Side-chain swaps in a minibinder against NTF2-related export protein

A tryptophan on a strand of the target, the NTF2-related export protein of melanogaster group flies, joined helical leucines and a phenylalanine in a hydrophobic patch bordered by charged residues. A 65-residue minibinder was modelled against this site. All structures and binding outcomes here were computed, and none was measured.

Target sequence: MNSELKRKVESCAHTAEDFARLYYASIDNRRQQVGRLYLENATLSWNGNGACGREVIERHFLDLPPSRHYNTTLDAQPIFDPAVGSMITYIILAGGNVQFGDDRRRNFQQTFIVTAVNDKWKIASDCYRLQD

Starting binder: MVRFYFSKELIEALYETFDEDQIEFYVEDGYVYLYAKNMSEADFLDRIFDLFQALSERRLRRARR

Folding the sequences together gives this model.
Amino acid sequence: MNSELKRKVESCAHTAEDFARLYYASIDNRRQQVGRLYLENATLSWNGNGACGREVIERHFLDLPPSRHYNTTLDAQPIFDPAVGSMITYIILAGGNVQFGDDRRRNFQQTFIVTAVNDKWKIASDCYRLQD
Amino acid sequence: MVRFYFSKELIEALYETFDEDQIEFYVEDGYVYLYAKNMSEADFLDRIFDLFQALSERRLRRARR
Repeated sequence: MNSELKRKVESCAHTAEDFARLYYASIDNRRQQVGRLYLENATLSWNGNGACGREVIERHFLDLPPSRHYNTTLDAQPIFDPAVGSMITYIILAGGNVQFGDDRRRNFQQTFIVTAVNDKWKIASDCYRLQD
Repeated sequence: MVRFYFSKELIEALYETFDEDQIEFYVEDGYVYLYAKNMSEADFLDRIFDLFQALSERRLRRARR
């Protein structure tokens, strides 16, 4: 009987969809606010280039051209690793297309590790890759 | 316009986050679709951020039970 696990997976999926909608709306339309979603010690890998800390991550995004994301794929699962302790942690895999500035549309993939801190979802780890 | 999965927690968070005259919403196929009514798009996104957090608090509190 996996009823509890099934409920946790379904709750994860719903949270991930709501999170992704907020995230891409924020990065595209209220970019200066997106840093609020990151833990102070969060990490970012942007096309293989690392950034550590909320302030560095915020500056990175603010230096990027304006963007429009079209999120077309989304998968998420809870992480049950004892290393995360009692914190609820999800892995979220998002993908789709993005246009930076007036450039051509490109495929993107983005992986988030999000964790609940004081009943709020925060990004601990962010990996963004432009493809094609 | 923004959409979220329909839930009791979402409806409760909506009433906590918005005054009646600030938004319109409708429910279709398991989703709640939200529209700004008497507020700028920038202010709407800031309030949507608050909505997500309020919803998350409710969902996380429920999961602990």

The binder's second helix placed Phe49, Phe52 and Leu60 on the patch around target Leu22 and Trp121, while its first strand ran beside target His14, Glu17, Asp18 and Arg21. Each candidate was compared with its parent sequence, the best design up to that point.

The first swap was Gln53 to Glu, in the second helix, where the glutamine rested against target Lys120. It brought a large predicted gain and was kept. Glu53 stayed against Lys120 and formed a salt bridge with target Arg36, so a negative charge probably suited this basic edge.

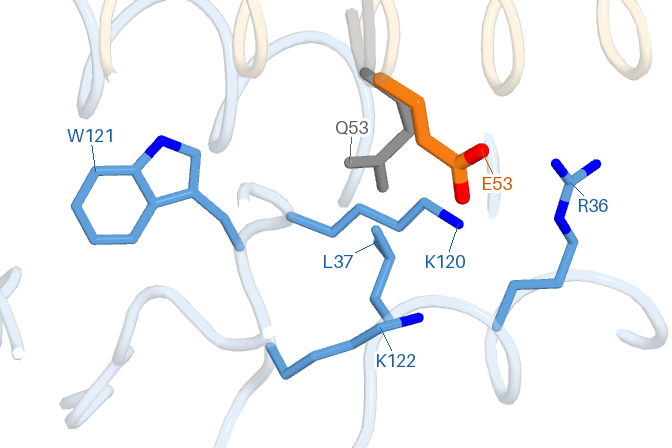
Gln53 to Glu, with the old side chain gray, the new one orange, and target residues including Arg36 and Lys120 blue. Dashes in these pictures mark polar contacts in a single prediction; the discussion ignores those that don't recur across predictions.

Val2 to Tyr changed a first-strand residue with no consistent target contact. The candidate came out ahead in the prediction and became the parent sequence. The ring lay against target Arg21, presumably spanning a gap that valine could not, although binder Tyr5 lost its backbone hydrogen bond to target Asp18.

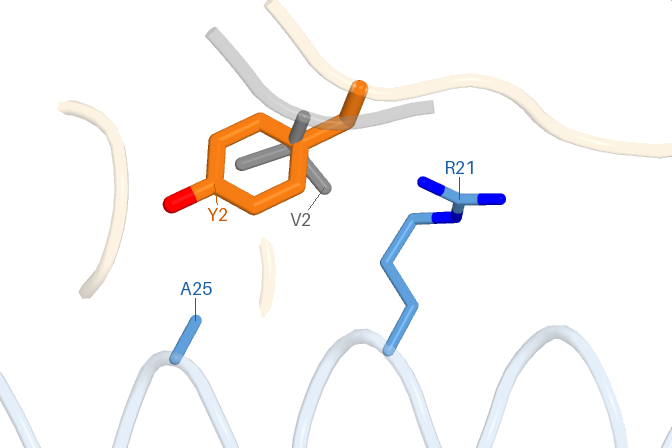
Val2 to Tyr beside target Arg21 and Ala25.

Phe4 to Asn, Ser56 to Phe and Arg59 to Glu came together. Phe4 had leaned on target Asp18, Arg59 had paired with its charge, and Ser56 had grazed target Asp119 and Trp121. The predicted loss was large. The binder shifted, with Phe56 on the hydrophobic patch, Asn4 at target Arg21 and Glu59 near Asp18. Repulsion between those acids or the new ring's bulk may have contributed, but neither was isolated.

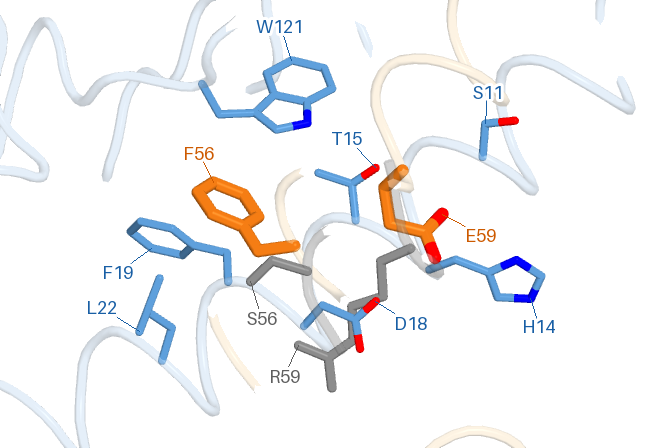
Arg59 to Glu and Ser56 to Phe near target Asp18 and Trp121, with the old binder laid onto the new pose.

Leu60 to Ile reshaped a helical side chain touching target Ala116, Asp119 and Trp121. This gave a predicted gain and was carried forward. Ile60 kept those partners and added target Lys120, while binder Arg64 hydrogen-bonded to the Ala116 backbone. The isomers being equal in size, branching probably made the difference.

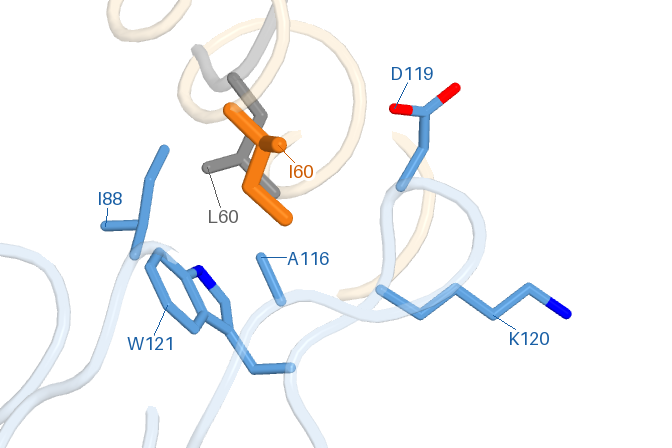
Leu60 to Ile among target Ala116, Asp119, Lys120 and Trp121.

Earlier in that helix, Leu45 to Ala shortened a residue lying against target Ala25 and Arg30. The candidate fell far behind in the prediction. Alanine reached only Arg30, suggesting that the longer side chain had supplied useful packing.

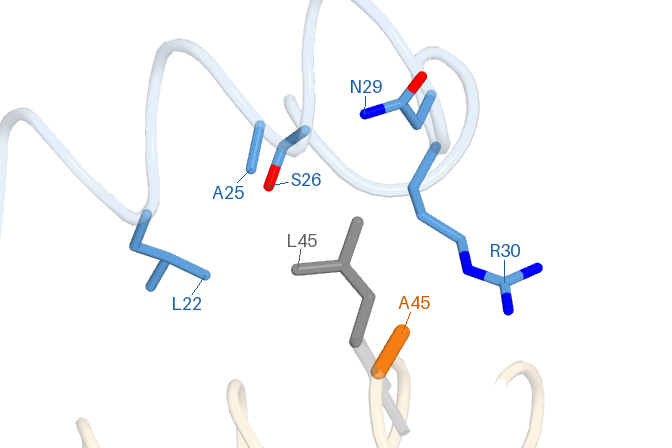
Leu45 to Ala near target Ala25, Asn29 and Arg30.

The next candidate combined Phe49 to Pro, Glu57 to Tyr and Ile60 to Leu. Phe49 had covered a target surface including Leu22, Arg36 and Leu37, Glu57 had touched target Asp119, and Ile60 had sat against target Trp121 and its neighbours. A large predicted loss followed. The binder could not be placed reliably, leaving no new contacts to interpret. Proline may have disrupted the helix, though its effect was not separated from the others.

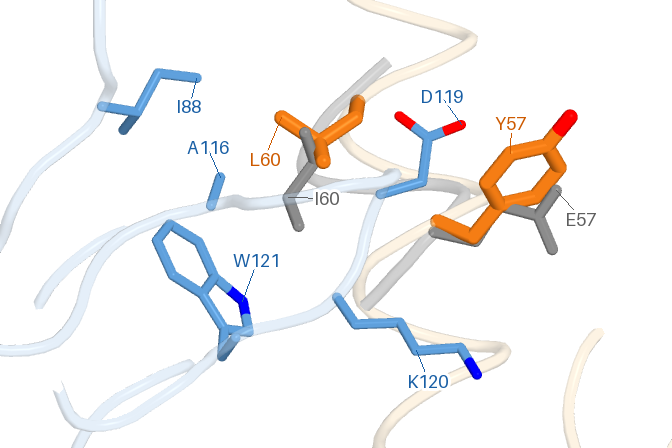
Ile60 to Leu and Glu57 to Tyr near target Asp119 and Trp121, with the variant laid onto the earlier pose.

Leu55 to Asn altered a helical residue that only brushed target Asp18. It came out ahead in the prediction and was retained. Asn55 was just as peripheral, but binder Tyr5 regained its backbone bond to Asp18, and binder Arg59 traded its Asp18 salt bridge for a hydrogen bond to target Ser11. The benefit may have been indirect.

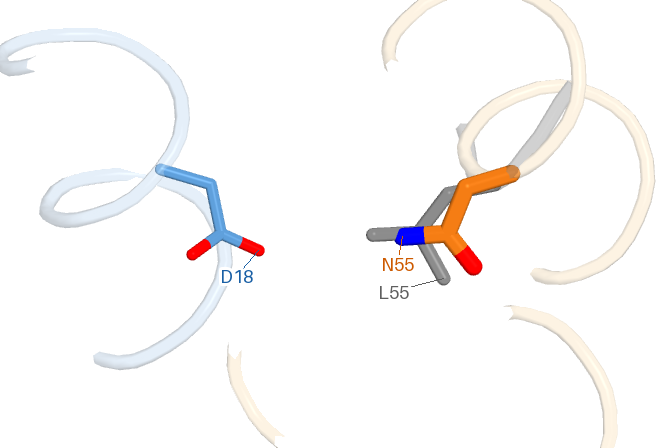
Leu55 to Asn beside target Asp18.

Ile48 to Leu, also in the second helix, involved a side chain at the fringe of target Leu22. The result was a predicted loss. Leucine made equally little contact, and some packing appeared elsewhere, so the contacts did not explain it.

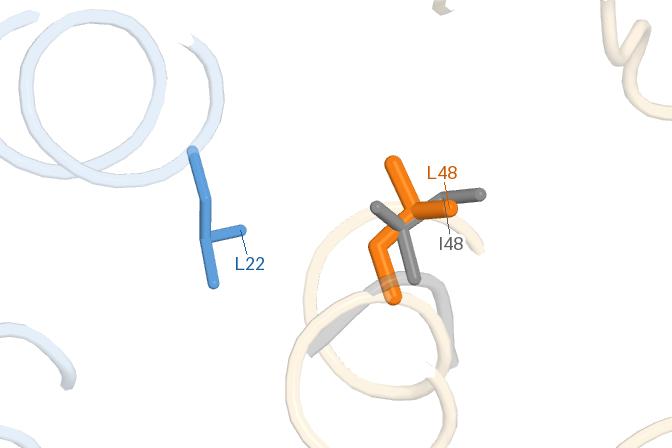
Ile48 to Leu beside target Leu22.

Leu45 to Met, Phe52 to Trp and Ala63 to Leu were made together along that helix. On the target, Leu45 had touched Ala25, Asn29 and Arg30; Phe52 had met Asp18, Phe19, Leu22 and Trp121; and Ala63 had scarcely reached Ile88. The prediction put this candidate ahead, and all three swaps entered the parent sequence. Met45 held only Arg30, Trp52 kept the phenylalanine's partners, and Leu63 settled against Ile88. Binder Tyr2 also hydrogen-bonded to the target's Leu22 backbone. Fuller hydrophobic coverage plausibly helped, but no single swap could be credited.

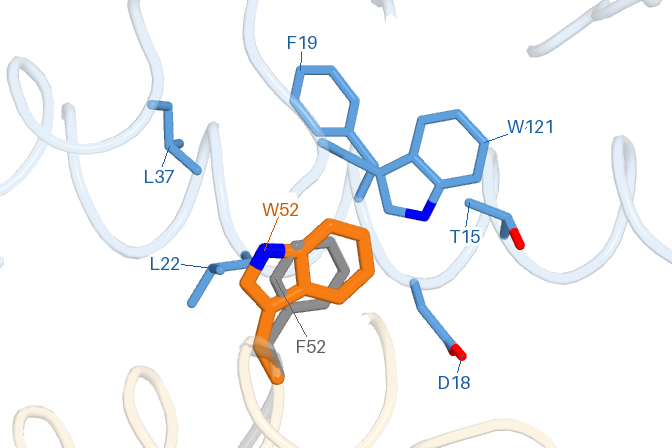
Phe52 to Trp among target Asp18, Phe19, Leu22 and Trp121.

Trp52 to Met then put a flexible chain where the indole met that patch. The candidate came out far behind in the prediction. Methionine retained target Asp18, Phe19 and Leu22 but missed Trp121. Both aromatic residues had reached it, suggesting that a broad ring spanned the patch better.

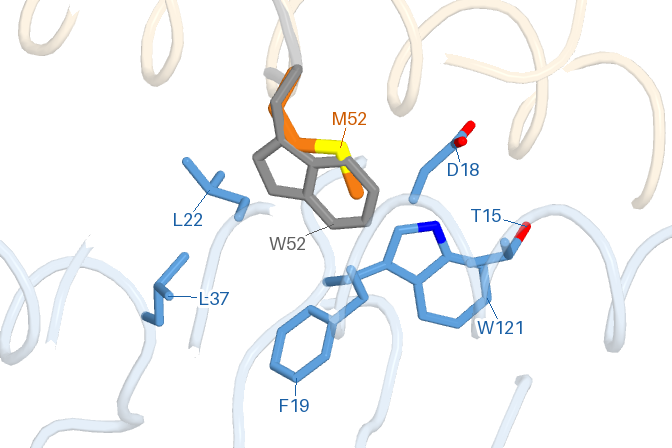
Trp52 to Met near target Phe19, Leu22 and Trp121.

Gln22 to Glu added a charge at a binder loop position with no lasting target contact. The prediction was essentially unchanged, and the swap was dropped. Glutamate found no partner either, as expected away from the interface.

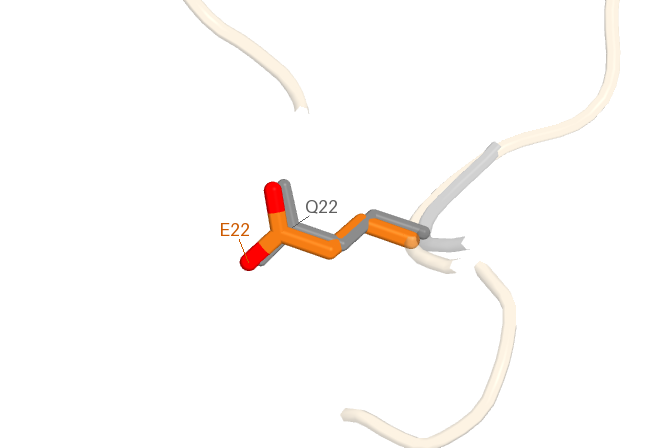
Gln22 to Glu, with no target residue near enough to draw.

Arg59 to Asn replaced the helical residue that hydrogen-bonded to target Ser11. It produced a predicted loss. Asparagine, probably too short, made no stable contact. The first strand's contacts changed too, with binder Tyr2 leaving target Arg21 and Leu22, and binder Arg3 losing a salt bridge to target Glu17.

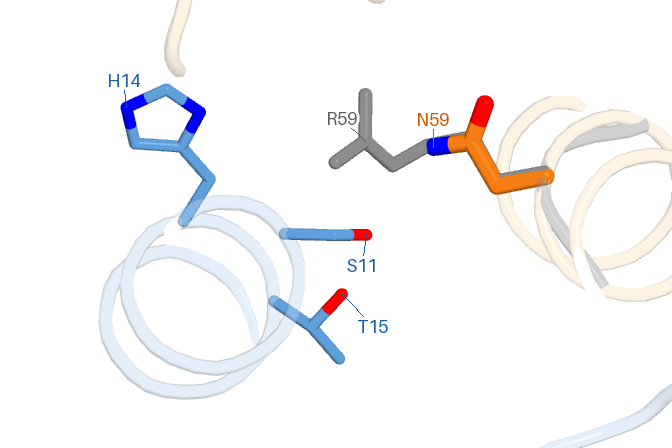
Arg59 to Asn near target Ser11, His14 and Thr15.

Arg3 to Lys changed the strand residue that paired with target Glu17 and lay against target Arg21 despite their like charges. The candidate came out level in the prediction, and arginine stayed. Lysine lost the salt bridge but preserved the packing and a backbone hydrogen bond with Arg21, so that charge pair seemed dispensable.

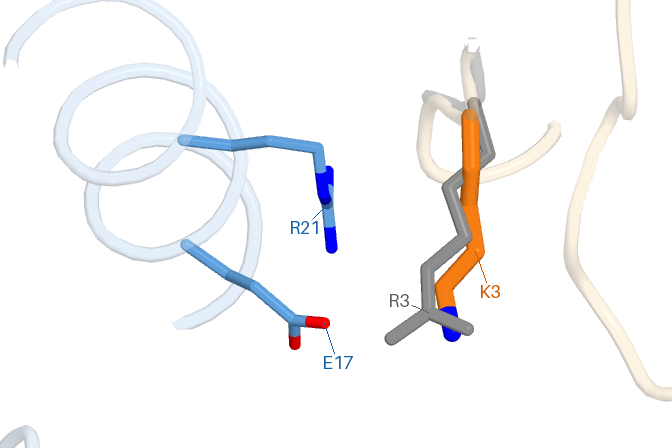
Arg3 to Lys beside target Glu17 and Arg21.

Arg61 to Glu reversed a helical charge that formed a salt bridge with target Asp119. Neither a clear gain nor a loss was predicted, and the parent sequence stood. Glu61 made no persistent contact, while binder Leu63 reached target Trp121. Either the bridge mattered little or the new packing offset its loss.

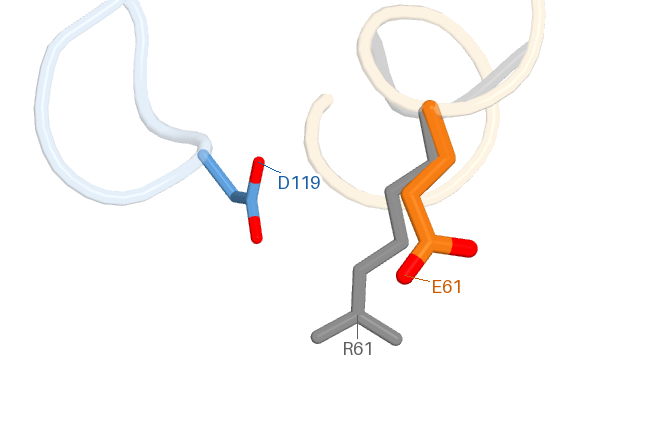
Arg61 to Glu beside target Asp119.

One turn away, Glu57 to Arg replaced an acid lying against the likewise acidic target Asp119. The prediction hardly moved, and the swap was not kept. Arg57 touched Asp119 without forming a salt bridge, suggesting that the earlier repulsion had cost little.

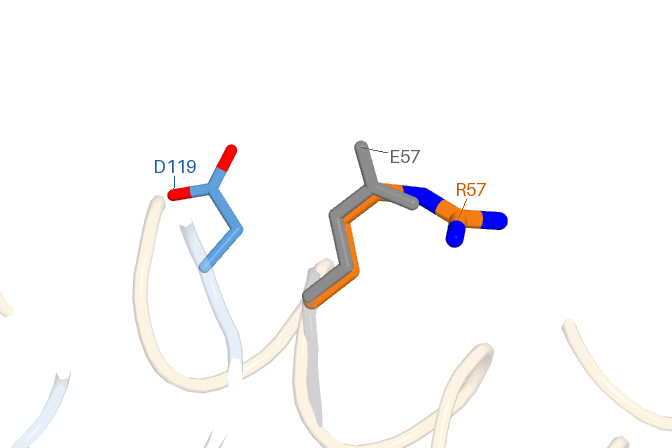
Glu57 to Arg beside target Asp119.

Glu57 to Lys put another base at the same contact with target Asp119. It too drew level in the prediction, leaving glutamate in place. Lysine also touched the aspartate without pairing with it, and solvent may have screened charges along this edge.

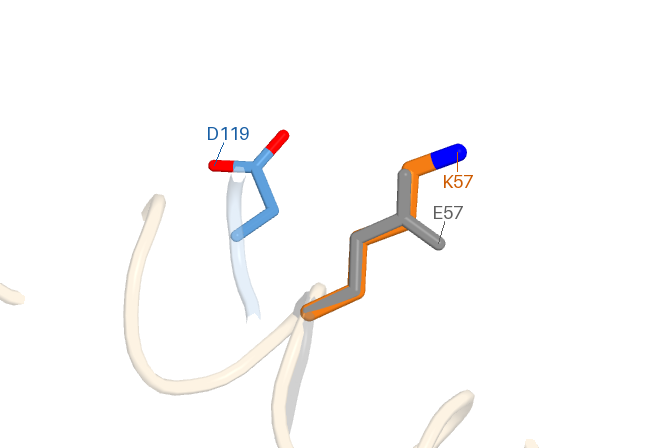
Glu57 to Lys beside target Asp119.

Another candidate joined Tyr2 to Met, Ala42 to Asp and Arg59 to Asn. On the target, Tyr2 had engaged Arg21 and the Leu22 backbone, Ala42 had skimmed Arg30, and Arg59 had bonded to Ser11. The outcome was a large predicted loss. Asp42 formed a salt bridge with Arg30, but Met2 and Asn59 had no steady partners. Since Asn59 alone had cost less, the other swaps probably added to the damage, perhaps by loosening the strand.

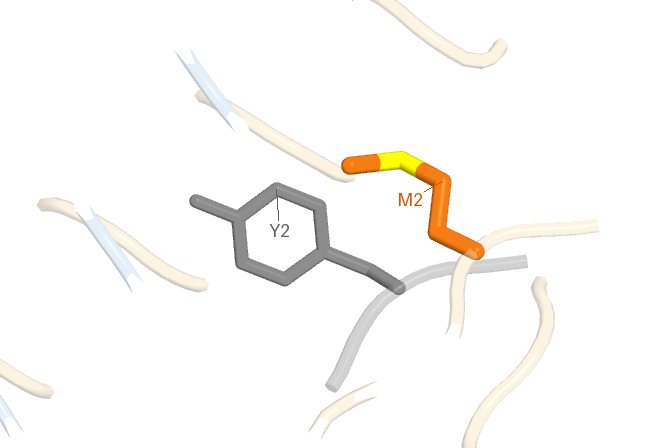
Tyr2 to Met, with the old binder laid onto the new pose and no target residue near enough to draw.

Tyr15 to Lys, Phe49 to Leu and Arg59 to Asn were also combined. Tyr15, in the first helix, had no regular target contact; Phe49 had met target Leu22, Arg36 and Leu37; and Arg59 had reached target Ser11. This candidate landed far behind in the prediction. Leu49 retained only Leu22, and neither Lys15 nor Asn59 engaged the target. Losing the ring plausibly compounded the cost of Asn59, though it was never tested alone.

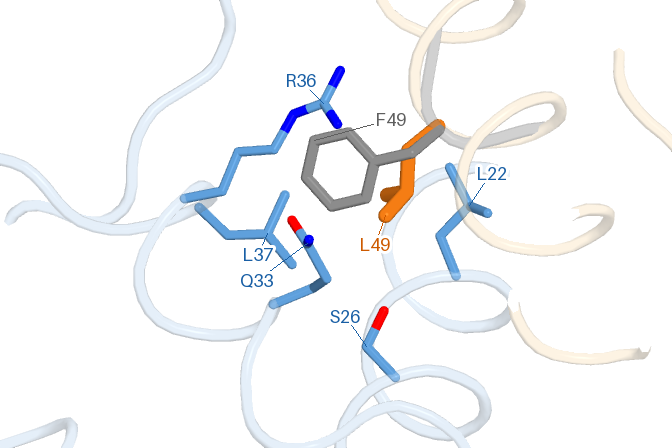
Phe49 to Leu near target Leu22, Arg36 and Leu37.

The best design overall came from the candidate that introduced Met45, Trp52 and Leu63, on top of Glu53, Tyr2, Ile60 and Asn55. It came out far ahead of the starting binder in the prediction, with a confidently modelled interface.

Final binder: MYRFYFSKELIEALYETFDEDQIEFYVEDGYVYLYAKNMSEADFMDRIFDLWEANSERRIRRLRR

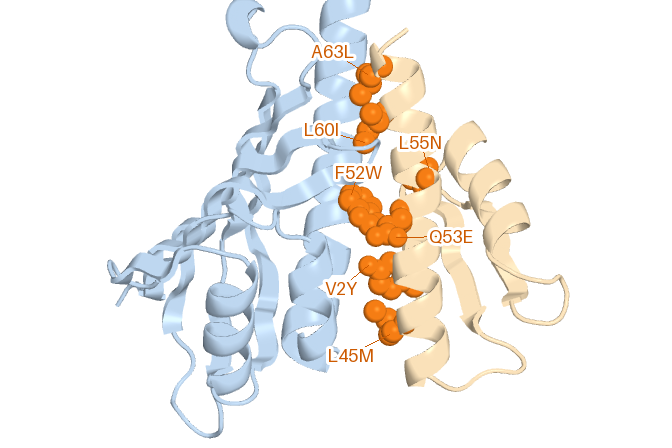
The final complex, with the target pale blue, the binder pale orange and side chains that differ from the start as orange spheres.

The predictions favored a binder helix with an aromatic ring at position 52 spanning target Phe19, Leu22 and Trp121, isoleucine at 60, and probably phenylalanine at 49. Around that core they favored an acid at 53 facing target Arg36 and Lys120, a long nonpolar side chain at 45, arginine at 59 reaching target Ser11, and tyrosine at strand position 2 against target Arg21. Binder Asn55 and Ile48 were preferred for less evident reasons, while charge at 57 and 61 made little difference. The predictions argued against trimming positions 45 and 59 or removing the ring at 52 and, from combined swaps only, against losing the rings at 2 and 49, putting proline in the helix or placing an acid beside target Asp18.